Q: The target is a DUF2019 domain-containing protein from Hyphomicrobiales: MKRAKLENMSVDQLVGRYAEVGVALEKAELMGEIGRVNRLFGQIIALERELRARGCDARLALFALYDHPSPQVRLNAAKATLGVASDAAKRVIQDIYDTESGPQALDGGMTLRFLENGVFKPD

The starting binder is a nanobody: EVQLVESGGGLVQPGGSLTLSCAASGFTFSLRLMAWYRQAPGKKRELVAFISSRGDTYYMDSVKGRFTISRDNAKNSVYLQMNSLRAEDTAVYYCAAVNPITVKTSWGQGTLVTVSS

A model of the two together, with the target as the first chain:
Amino acid sequence: MKRAKLENMSVDQLVGRYAEVGVALEKAELMGEIGRVNRLFGQIIALERELRARGCDARLALFALYDHPSPQVRLNAAKATLGVASDAAKRVIQDIYDTESGPQALDGGMTLRFLENGVFKPD
Amino acid sequence: EVQLVESGGGLVQPGGSLTLSCAASGFTFSLRLMAWYRQAPGKKRELVAFISSRGDTYYMDSVKGRFTISRDNAKNSVYLQMNSLRAEDTAVYYCAAVNPITVKTSWGQGTLVTVSS
């Protein structure tokens, strides 16, 4: 995803695209499509970078996705907001760990462990 | 179809308290993240607090410890208890409901809170 294209999108459009990529990422993981997983993760990183560049208010807009039916979308949004909405984001990740049985629960559990022991220090 | 009706705004002295209410209809309230925003004259709209469908809350730094967001799913209502009010809290307060799938936000018409001696 090209930086110039993202710069022209509104915050709402960026958040909407972030959710779409997250749904696609969940599907690609389920289907074992490793190349597609890597490409989609790159798009997630690009969207997060753009939202971060616009400031804390723009990053916080990802809270809209905390109730998304896709655990991948919720996990992505929570991880991206740990530095600006720490308590709420941690509770989202904890819920995924407690209620899901797929790779998102594993990722969530590792994230919580690394936060707890100080290995992961969100900004 | 989505309707959000705020109430409880008014004139209050510094240090006072006010409870804002937002009655919701036209959607499945228990599944929606609800938020309060505010906009003071000459300033951009800012997020004050939100509460997820699971009860997870967020507060902006300047109101943390003074404001409490809560929801009553049985009454399709979200509340903002505002304590220790300051002049800088003067703003129009907006109730918002966020659709996590469409990323569409529905807004109420707002309720004015004025904190003045």
């Amino acid at each position: 995803m090209k930086r110039a294209k993202l710069e022209n999108m509104s915050v709402d459009q960026l958040v909407g695209r972030y959710a779409e990529v997250g749904v696609a990422l969940e599907k690609a993981e389920l289907m074992g499509e490793i190349g597609r997983v890597n490409r989609l993760f790159g798009q997630i990183i690009a969207l997060e970078r753009e939202l971060r560049a616009r400031g804390c208010d723009a990053r916080l807009a990802l809270f809209a996705l905390y109730d998304h039916p896709s655990p991948q979308v919720r996990l992505n949004a929570a991880k991206a907001t740990l530095g600006v909405a720490s308590d709420a984001a941690k509770r989202v990740i904890q819920d995924i760990y407690d209620t899901e049985s797929g790779p998102q629960a594993l990722d969530g559990g590792m994230t919580l462990r690394f936060l707890e022991n100080g290995v992961f220090k969100p900004d | 179809e989505v309707q959000l009706v705020e109430s409880g705004g008014g004139l209050v002295q510094p240090g006072g308290s006010l409870t804002l209410s937002c009655a919701a209809s036209g959607f499945t309230f228990s599944l929606r993240l609800m938020a309060w925003y505010r906009q003071a004259p000459g300033k951009k709209r800012e997020l004050v607090a939100f509460i997820s469908s699971r009860g997870d809350t967020y507060y902006m730094d300047s109101v943390k410890g003074r404001f409490t967001i809560s929801r009553d799913n049985a009454k399709n209502s979200v509340y903002l208890q505002m304590n220790s009010l300051r002049a800088e809290d003067t703003a129009v307060y907006y109730c918002a409901a966020v659709n996590p799938i469409t990323v569409k936000t529905s807004w109420g018409q707002g309720t004015l809170v004025t904190v003045s001696s």

Numbering each chain sequentially, where do they meet?

A: On target helices and loops that include hydrophobic Leu60, Phe63 and Tyr66 and charged Asp67, Arg74, Arg91 and Asp95. All structures and binding effects here are computed, so experiments might show something different.

Q: The starting nanobody is the working design, and its Ser52, in CDR2, only grazes target Asp67. Would S52V change predicted binding?

A: Yes, it weakens it. The variant has no reliable pose, so its contacts are unknown, but branched valine may need more room than serine does.

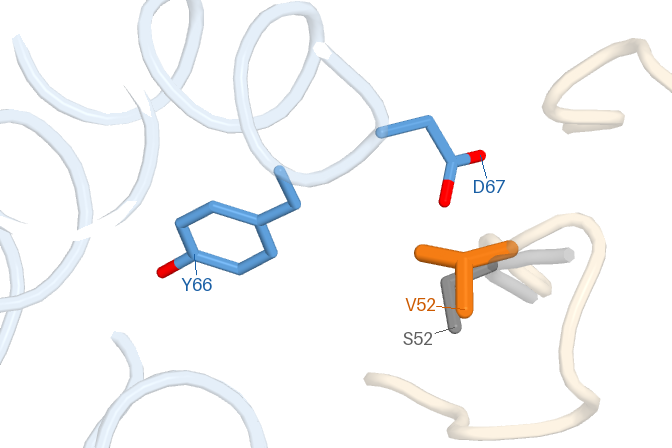
S52V near target Tyr66 and Asp67, with the old side chain gray, the new one orange and target residues blue. Here and below, any dashes link polar atoms that lie close in one sampled model; some don't hold up in repeat predictions, and the text doesn't count them.

Q: Binder Leu33, in CDR1, rests on target Phe63 and makes a backbone hydrogen bond to Asp67. What does L33I do to predicted affinity?

A: It reduces it, and no dependable pose emerges. Isoleucine is the same size but branches nearer the backbone, so shape probably matters here.

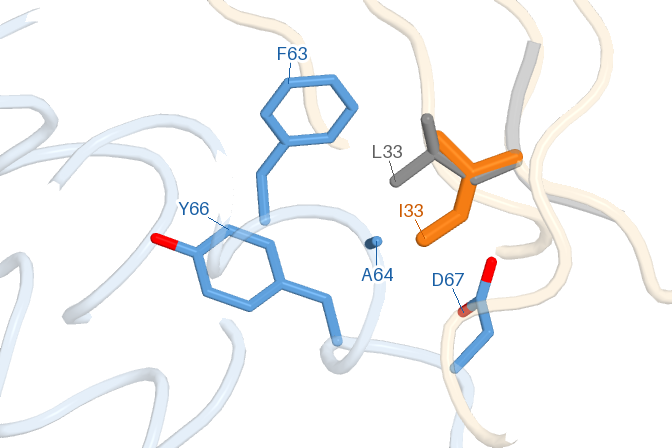
L33I overlaid on the earlier pose, with target Phe63, Ala64, Tyr66 and Asp67.

Q: In CDR3, Pro100 lies against target Asp67 and His68. Does the P100A variant hold on more tightly?

A: In the prediction, yes, and it becomes the working design. Alanine touches the same two residues, so the contacts don't explain the gain. Removing proline's ring may let the loop settle more comfortably.

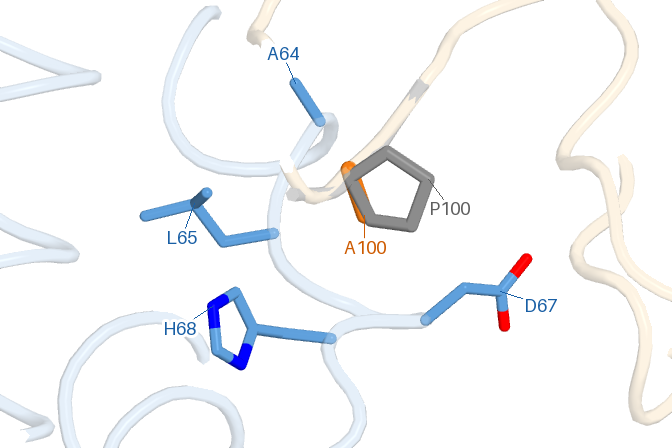
P100A beside target Ala64, Leu65, Asp67 and His68.

Q: Tyr58, in CDR2, leans on target Leu60 and Ala85. Up, down or flat: where does Y58V send predicted binding?

A: Sharply down. The variant cannot be placed with confidence. Valine is probably too short to cover the hydrophobic surface that the ring reaches.

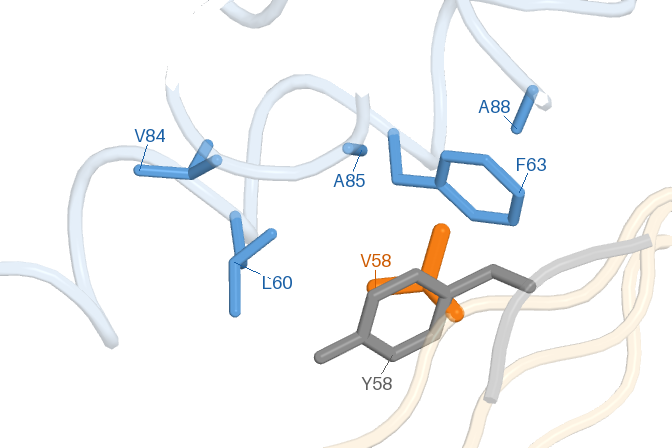
Y58V among target Leu60, Phe63, Val84, Ala85 and Ala88.

Q: Back at binder Ser52, with its light touch on target Asp67, would S52F bind any differently?

A: Yes, far more weakly by prediction, with no trustworthy pose. Phenylalanine is bulkier than valine and costs more, which suggests a cramped position.

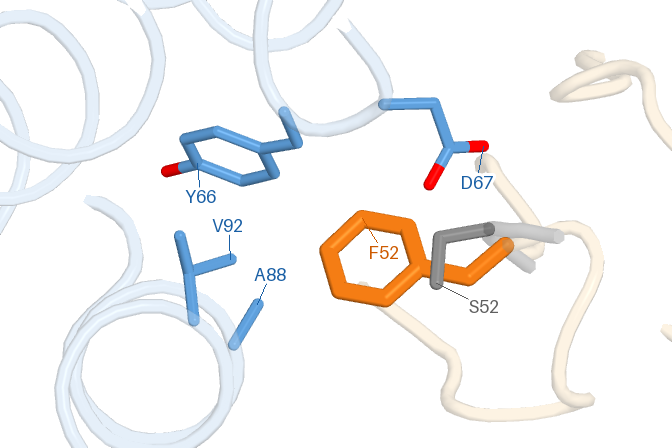
S52F with target Tyr66, Asp67, Ala88 and Val92.

Q: Arg54, in CDR2, lies against target Asp95 and forms a salt bridge with it, while sitting near the like-charged target Arg74. What does R54Y do to affinity?

A: It greatly reduces predicted affinity and leaves the pose uncertain. A rigid, neutral ring cannot replace the salt bridge and may fit poorly where a flexible chain lies.

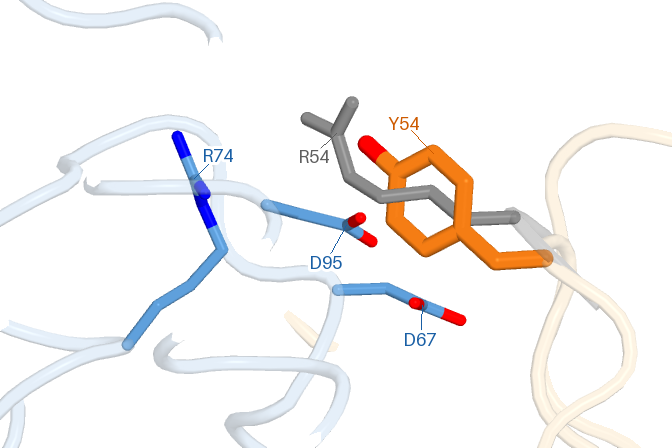
R54Y near target Asp67, Arg74 and Asp95.

Q: Thr57, also in CDR2, makes a backbone hydrogen bond to target Arg91. Does T57I grip more tightly?

A: It is predicted to, and it joins P100A in the working design. Ile57 loses that bond and merely brushes target Ala88. Binder Asp56 now meets target Val92 and nears the like-charged Asp95, while binder Arg54 loses its bridge to Asp95. The loop seems to shift, but these contacts don't readily explain the gain.

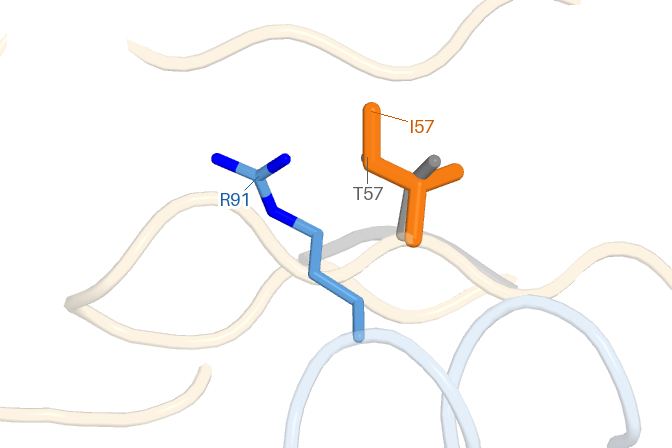
T57I beside target Arg91.

Q: Binder Leu33 still has its contact with target Phe63 and its backbone bond to Asp67. Is binding up, down or flat with L33D?

A: Far down in the prediction, with no settled pose. Putting a charge against a phenyl ring is probably costlier than isoleucine's change of shape.

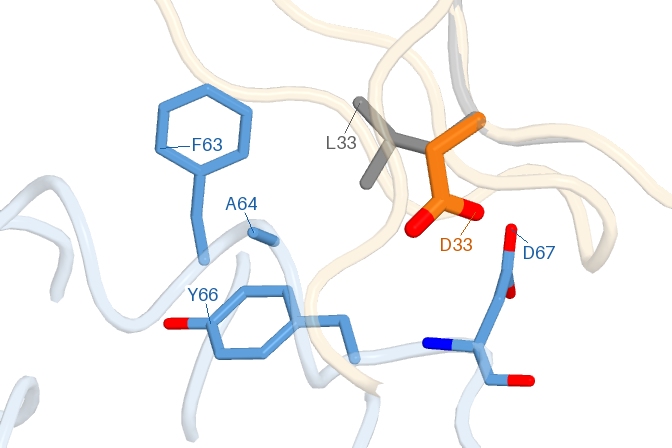
L33D overlaid on the earlier pose, with target Phe63, Ala64, Tyr66 and Asp67.

Q: Val103, in CDR3, sits against target Val15 and Gly16. Would V103T alter binding?

A: Yes, it is expected to weaken it. Threonine keeps the contact with Val15 but loses Gly16. It has nearly valine's shape, so the likely cost is a hydroxyl where a methyl suits the surface better.

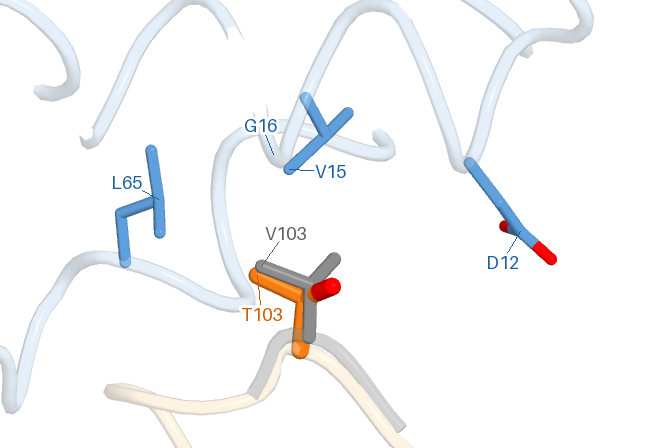
V103T with target Asp12, Val15, Gly16 and Leu65.

Q: Arg32, in CDR1, scarcely reaches target Asp67. What does R32N do to predicted affinity?

A: It lowers it substantially. Asn32 has no lasting contact with the target, binder Ala100 loses target His68, and binder Asp56 is no longer near target Asp95. These changes elsewhere suggest an indirect effect on how the loops sit.

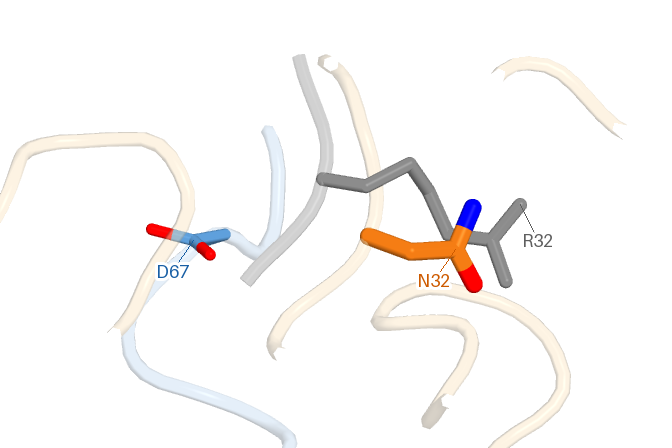
R32N near target Asp67.

Q: In the working design, Arg54 now forms a salt bridge with target Asp67 and lies against target Arg74. Does R54W hold on more tightly?

A: Seemingly not; its modelled grip loosens greatly, and the pose is unresolved. As with tyrosine, a bulky ring appears to be a poor replacement for a flexible, positive side chain.

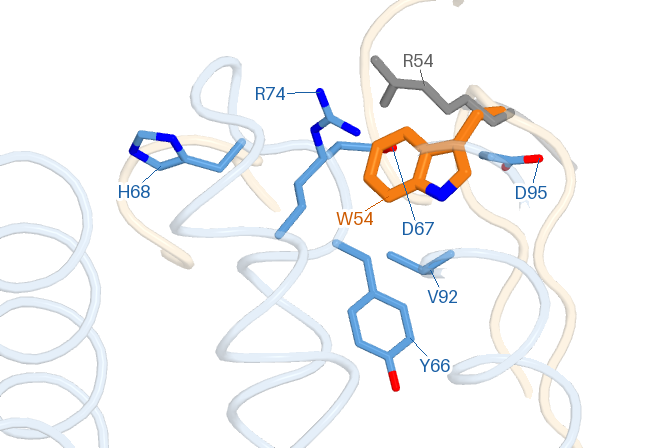
R54W overlaid on the earlier pose, with target residues including Asp67, Arg74 and Asp95.

Q: Asp56, in CDR2, touches target Arg91 and Val92, forming a salt bridge with Arg91 but sitting close to the negative Asp95. Up, down or flat for D56Y?

A: Predicted binding goes up, and the working design takes on this substitution. Tyr56 nestles against target Tyr66, Arg91, Val92 and Asp95, and hydrogen-bonds to Asp95. Broader packing and relief from repulsion probably outweigh the lost salt bridge. The gain comes even though binder Leu33 loses its backbone bond to target Asp67, and binder Phe50 its contact with target Ala88.

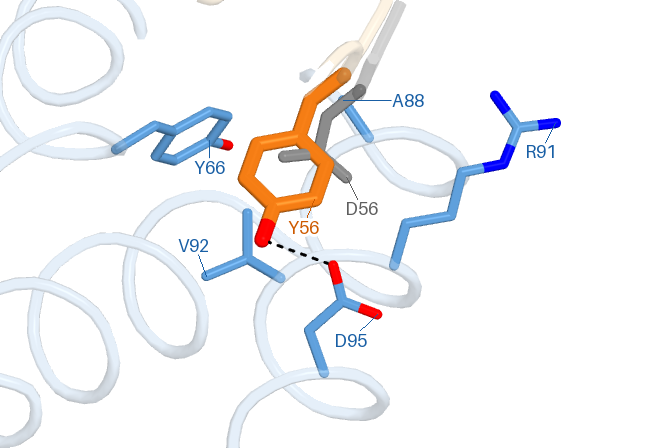
D56Y among target Tyr66, Ala88, Arg91, Val92 and Asp95.

Q: Would Y56L, replacing that ring and its hydrogen bond, leave the nanobody binding any differently?

A: Yes, more weakly in the prediction, so tyrosine stays. Leucine keeps target Arg91 and Val92 but misses Tyr66 and Asp95. Binder Leu33 regains its backbone bond, and binder Arg54 trades packing against target Arg74 for a bridge to Asp95. Leucine is also uncharged, so tyrosine's reach and hydroxyl likely add something of their own.

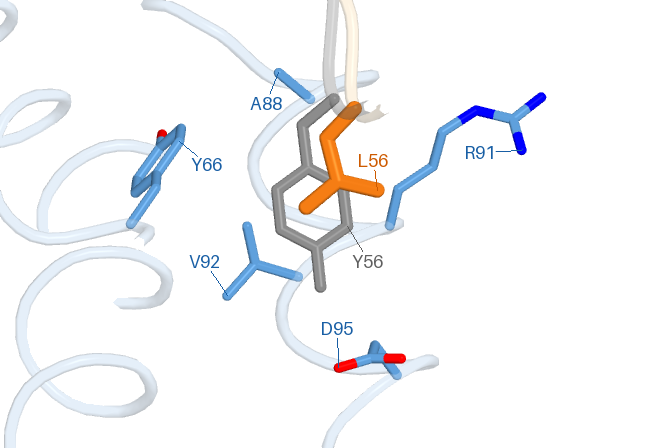
Y56L among target Tyr66, Ala88, Arg91, Val92 and Asp95.

Q: Binder Arg54 rests against target Arg74 although both are positive. What does reversing its charge with R54E do to affinity?

A: Predicted affinity falls steeply, and there is no reliable pose. Glutamate might seem a natural partner for Arg74, but target Asp67 and Asp95 are also nearby and may repel it.

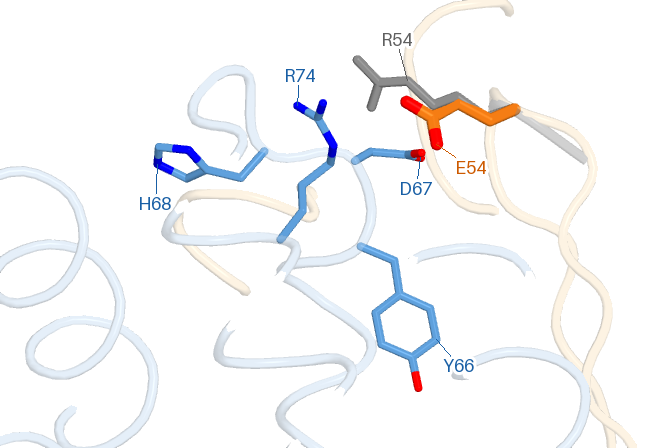
R54E overlaid on the earlier pose, with target Tyr66, Asp67, His68 and Arg74.

Q: Binder Ser52 still just skims target Asp67. Does the S52K variant hold on more tightly?

A: Seemingly not; its computed grip is much looser and its placement uncertain. Lysine could in principle pair with the aspartate, but together with valine and phenylalanine it points to a lack of room.

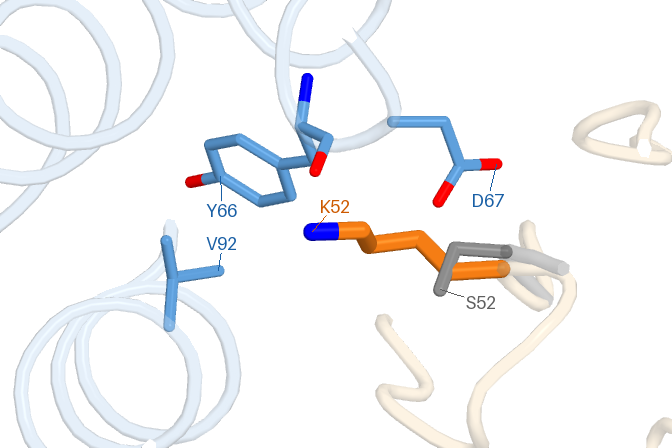
S52K overlaid on the earlier pose, with target Tyr66, Asp67 and Val92.

Q: Binder Arg32 has only its faint contact with target Asp67. Does R32P move predicted binding up or down, or leave it flat?

A: Essentially flat, and the working design keeps arginine. Proline touches Asp67 just as faintly. The positive charge therefore seems dispensable, and asparagine's penalty may instead reflect the loop shape it favors.

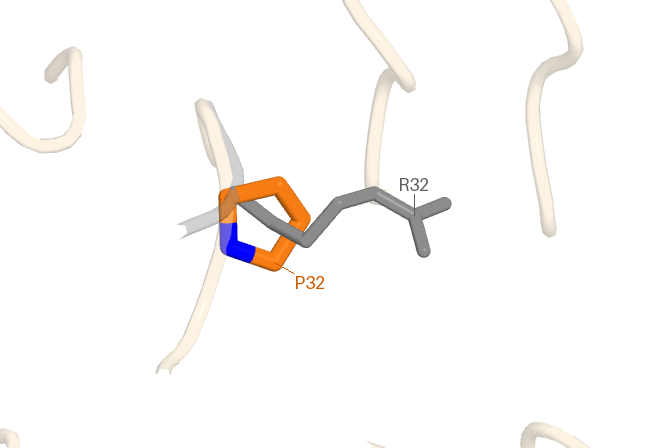
R32P, with no target residue close enough to be drawn.

Q: With binder Arg54 still alongside target Arg74, would R54N make any difference?

A: Yes, predicted binding weakens. Asparagine loses the Arg74 contact and only brushes target Asp67. The cost is milder than with the rings or glutamate, perhaps because it gives up arginine's reach and charge without adding a bulky ring or an acid.

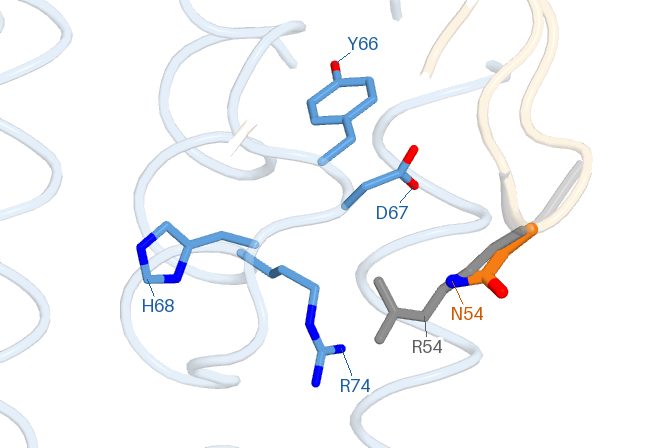
R54N with target Tyr66, Asp67, His68 and Arg74.

Q: Binder Tyr58 still covers target Leu60 and Ala85. What does Y58V do to affinity now that Tyr56 and Ile57 are beside it?

A: It again cuts predicted affinity heavily. Valine touches target Phe63 and Ala85 but not Leu60. Binder Leu33 also loses target Phe63, and binder Ala100 loses target His68, so the ring may help seat the whole interface.

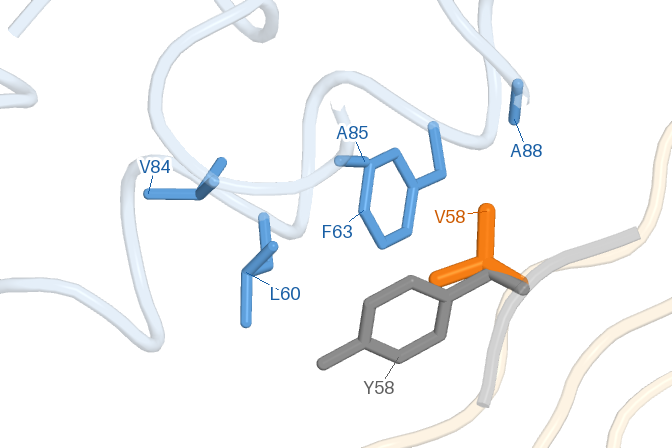
Y58V with target Leu60, Phe63, Val84, Ala85 and Ala88.

Q: Which variant ranks highest overall?

A: The one carrying D56Y, T57I and P100A: EVQLVESGGGLVQPGGSLTLSCAASGFTFSLRLMAWYRQAPGKKRELVAFISSRGYIYYMDSVKGRFTISRDNAKNSVYLQMNSLRAEDTAVYYCAAVNAITVKTSWGQGTLVTVSS

It is predicted to bind far better than the start, and its interface is modelled with confidence.

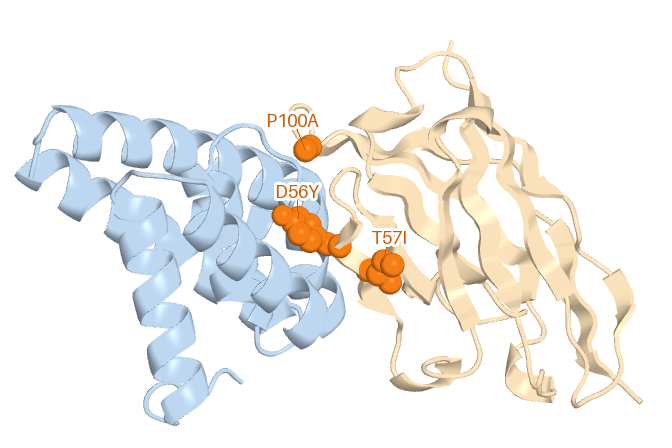
The final complex, with the target pale blue, the binder pale orange and the side chains changed by D56Y, T57I and P100A as orange spheres.

Q: So what does this target want from a binder?

A: The predictions favor a hydrophobic center, with binder Leu33, Leu47 and Phe50 around target Phe63, and two CDR2 tyrosines alongside. Tyr58 spans target Leu60 and Ala85, while Tyr56 meets target Tyr66, Arg91 and Val92 and hydrogen-bonds to Asp95. Elsewhere in CDR2, they favor a small serine at 52, a long, positive arginine at 54 and isoleucine over threonine at 57. In CDR3, they prefer alanine to proline at 100, and a nonpolar valine at 103 against target Val15.

Binder Ser53 hydrogen-bonds to target Asp67, and binder Val98 and Ile101 meet target Ala64 and Pro69, respectively. Like Leu47 and Phe50, these are never varied, so their preferences remain open.

The predictions argue against bulk at binder position 52, rings or an acid at 54, isoleucine or an acid at 33, asparagine at 32 or 54, and trading either tyrosine for a smaller aliphatic side chain.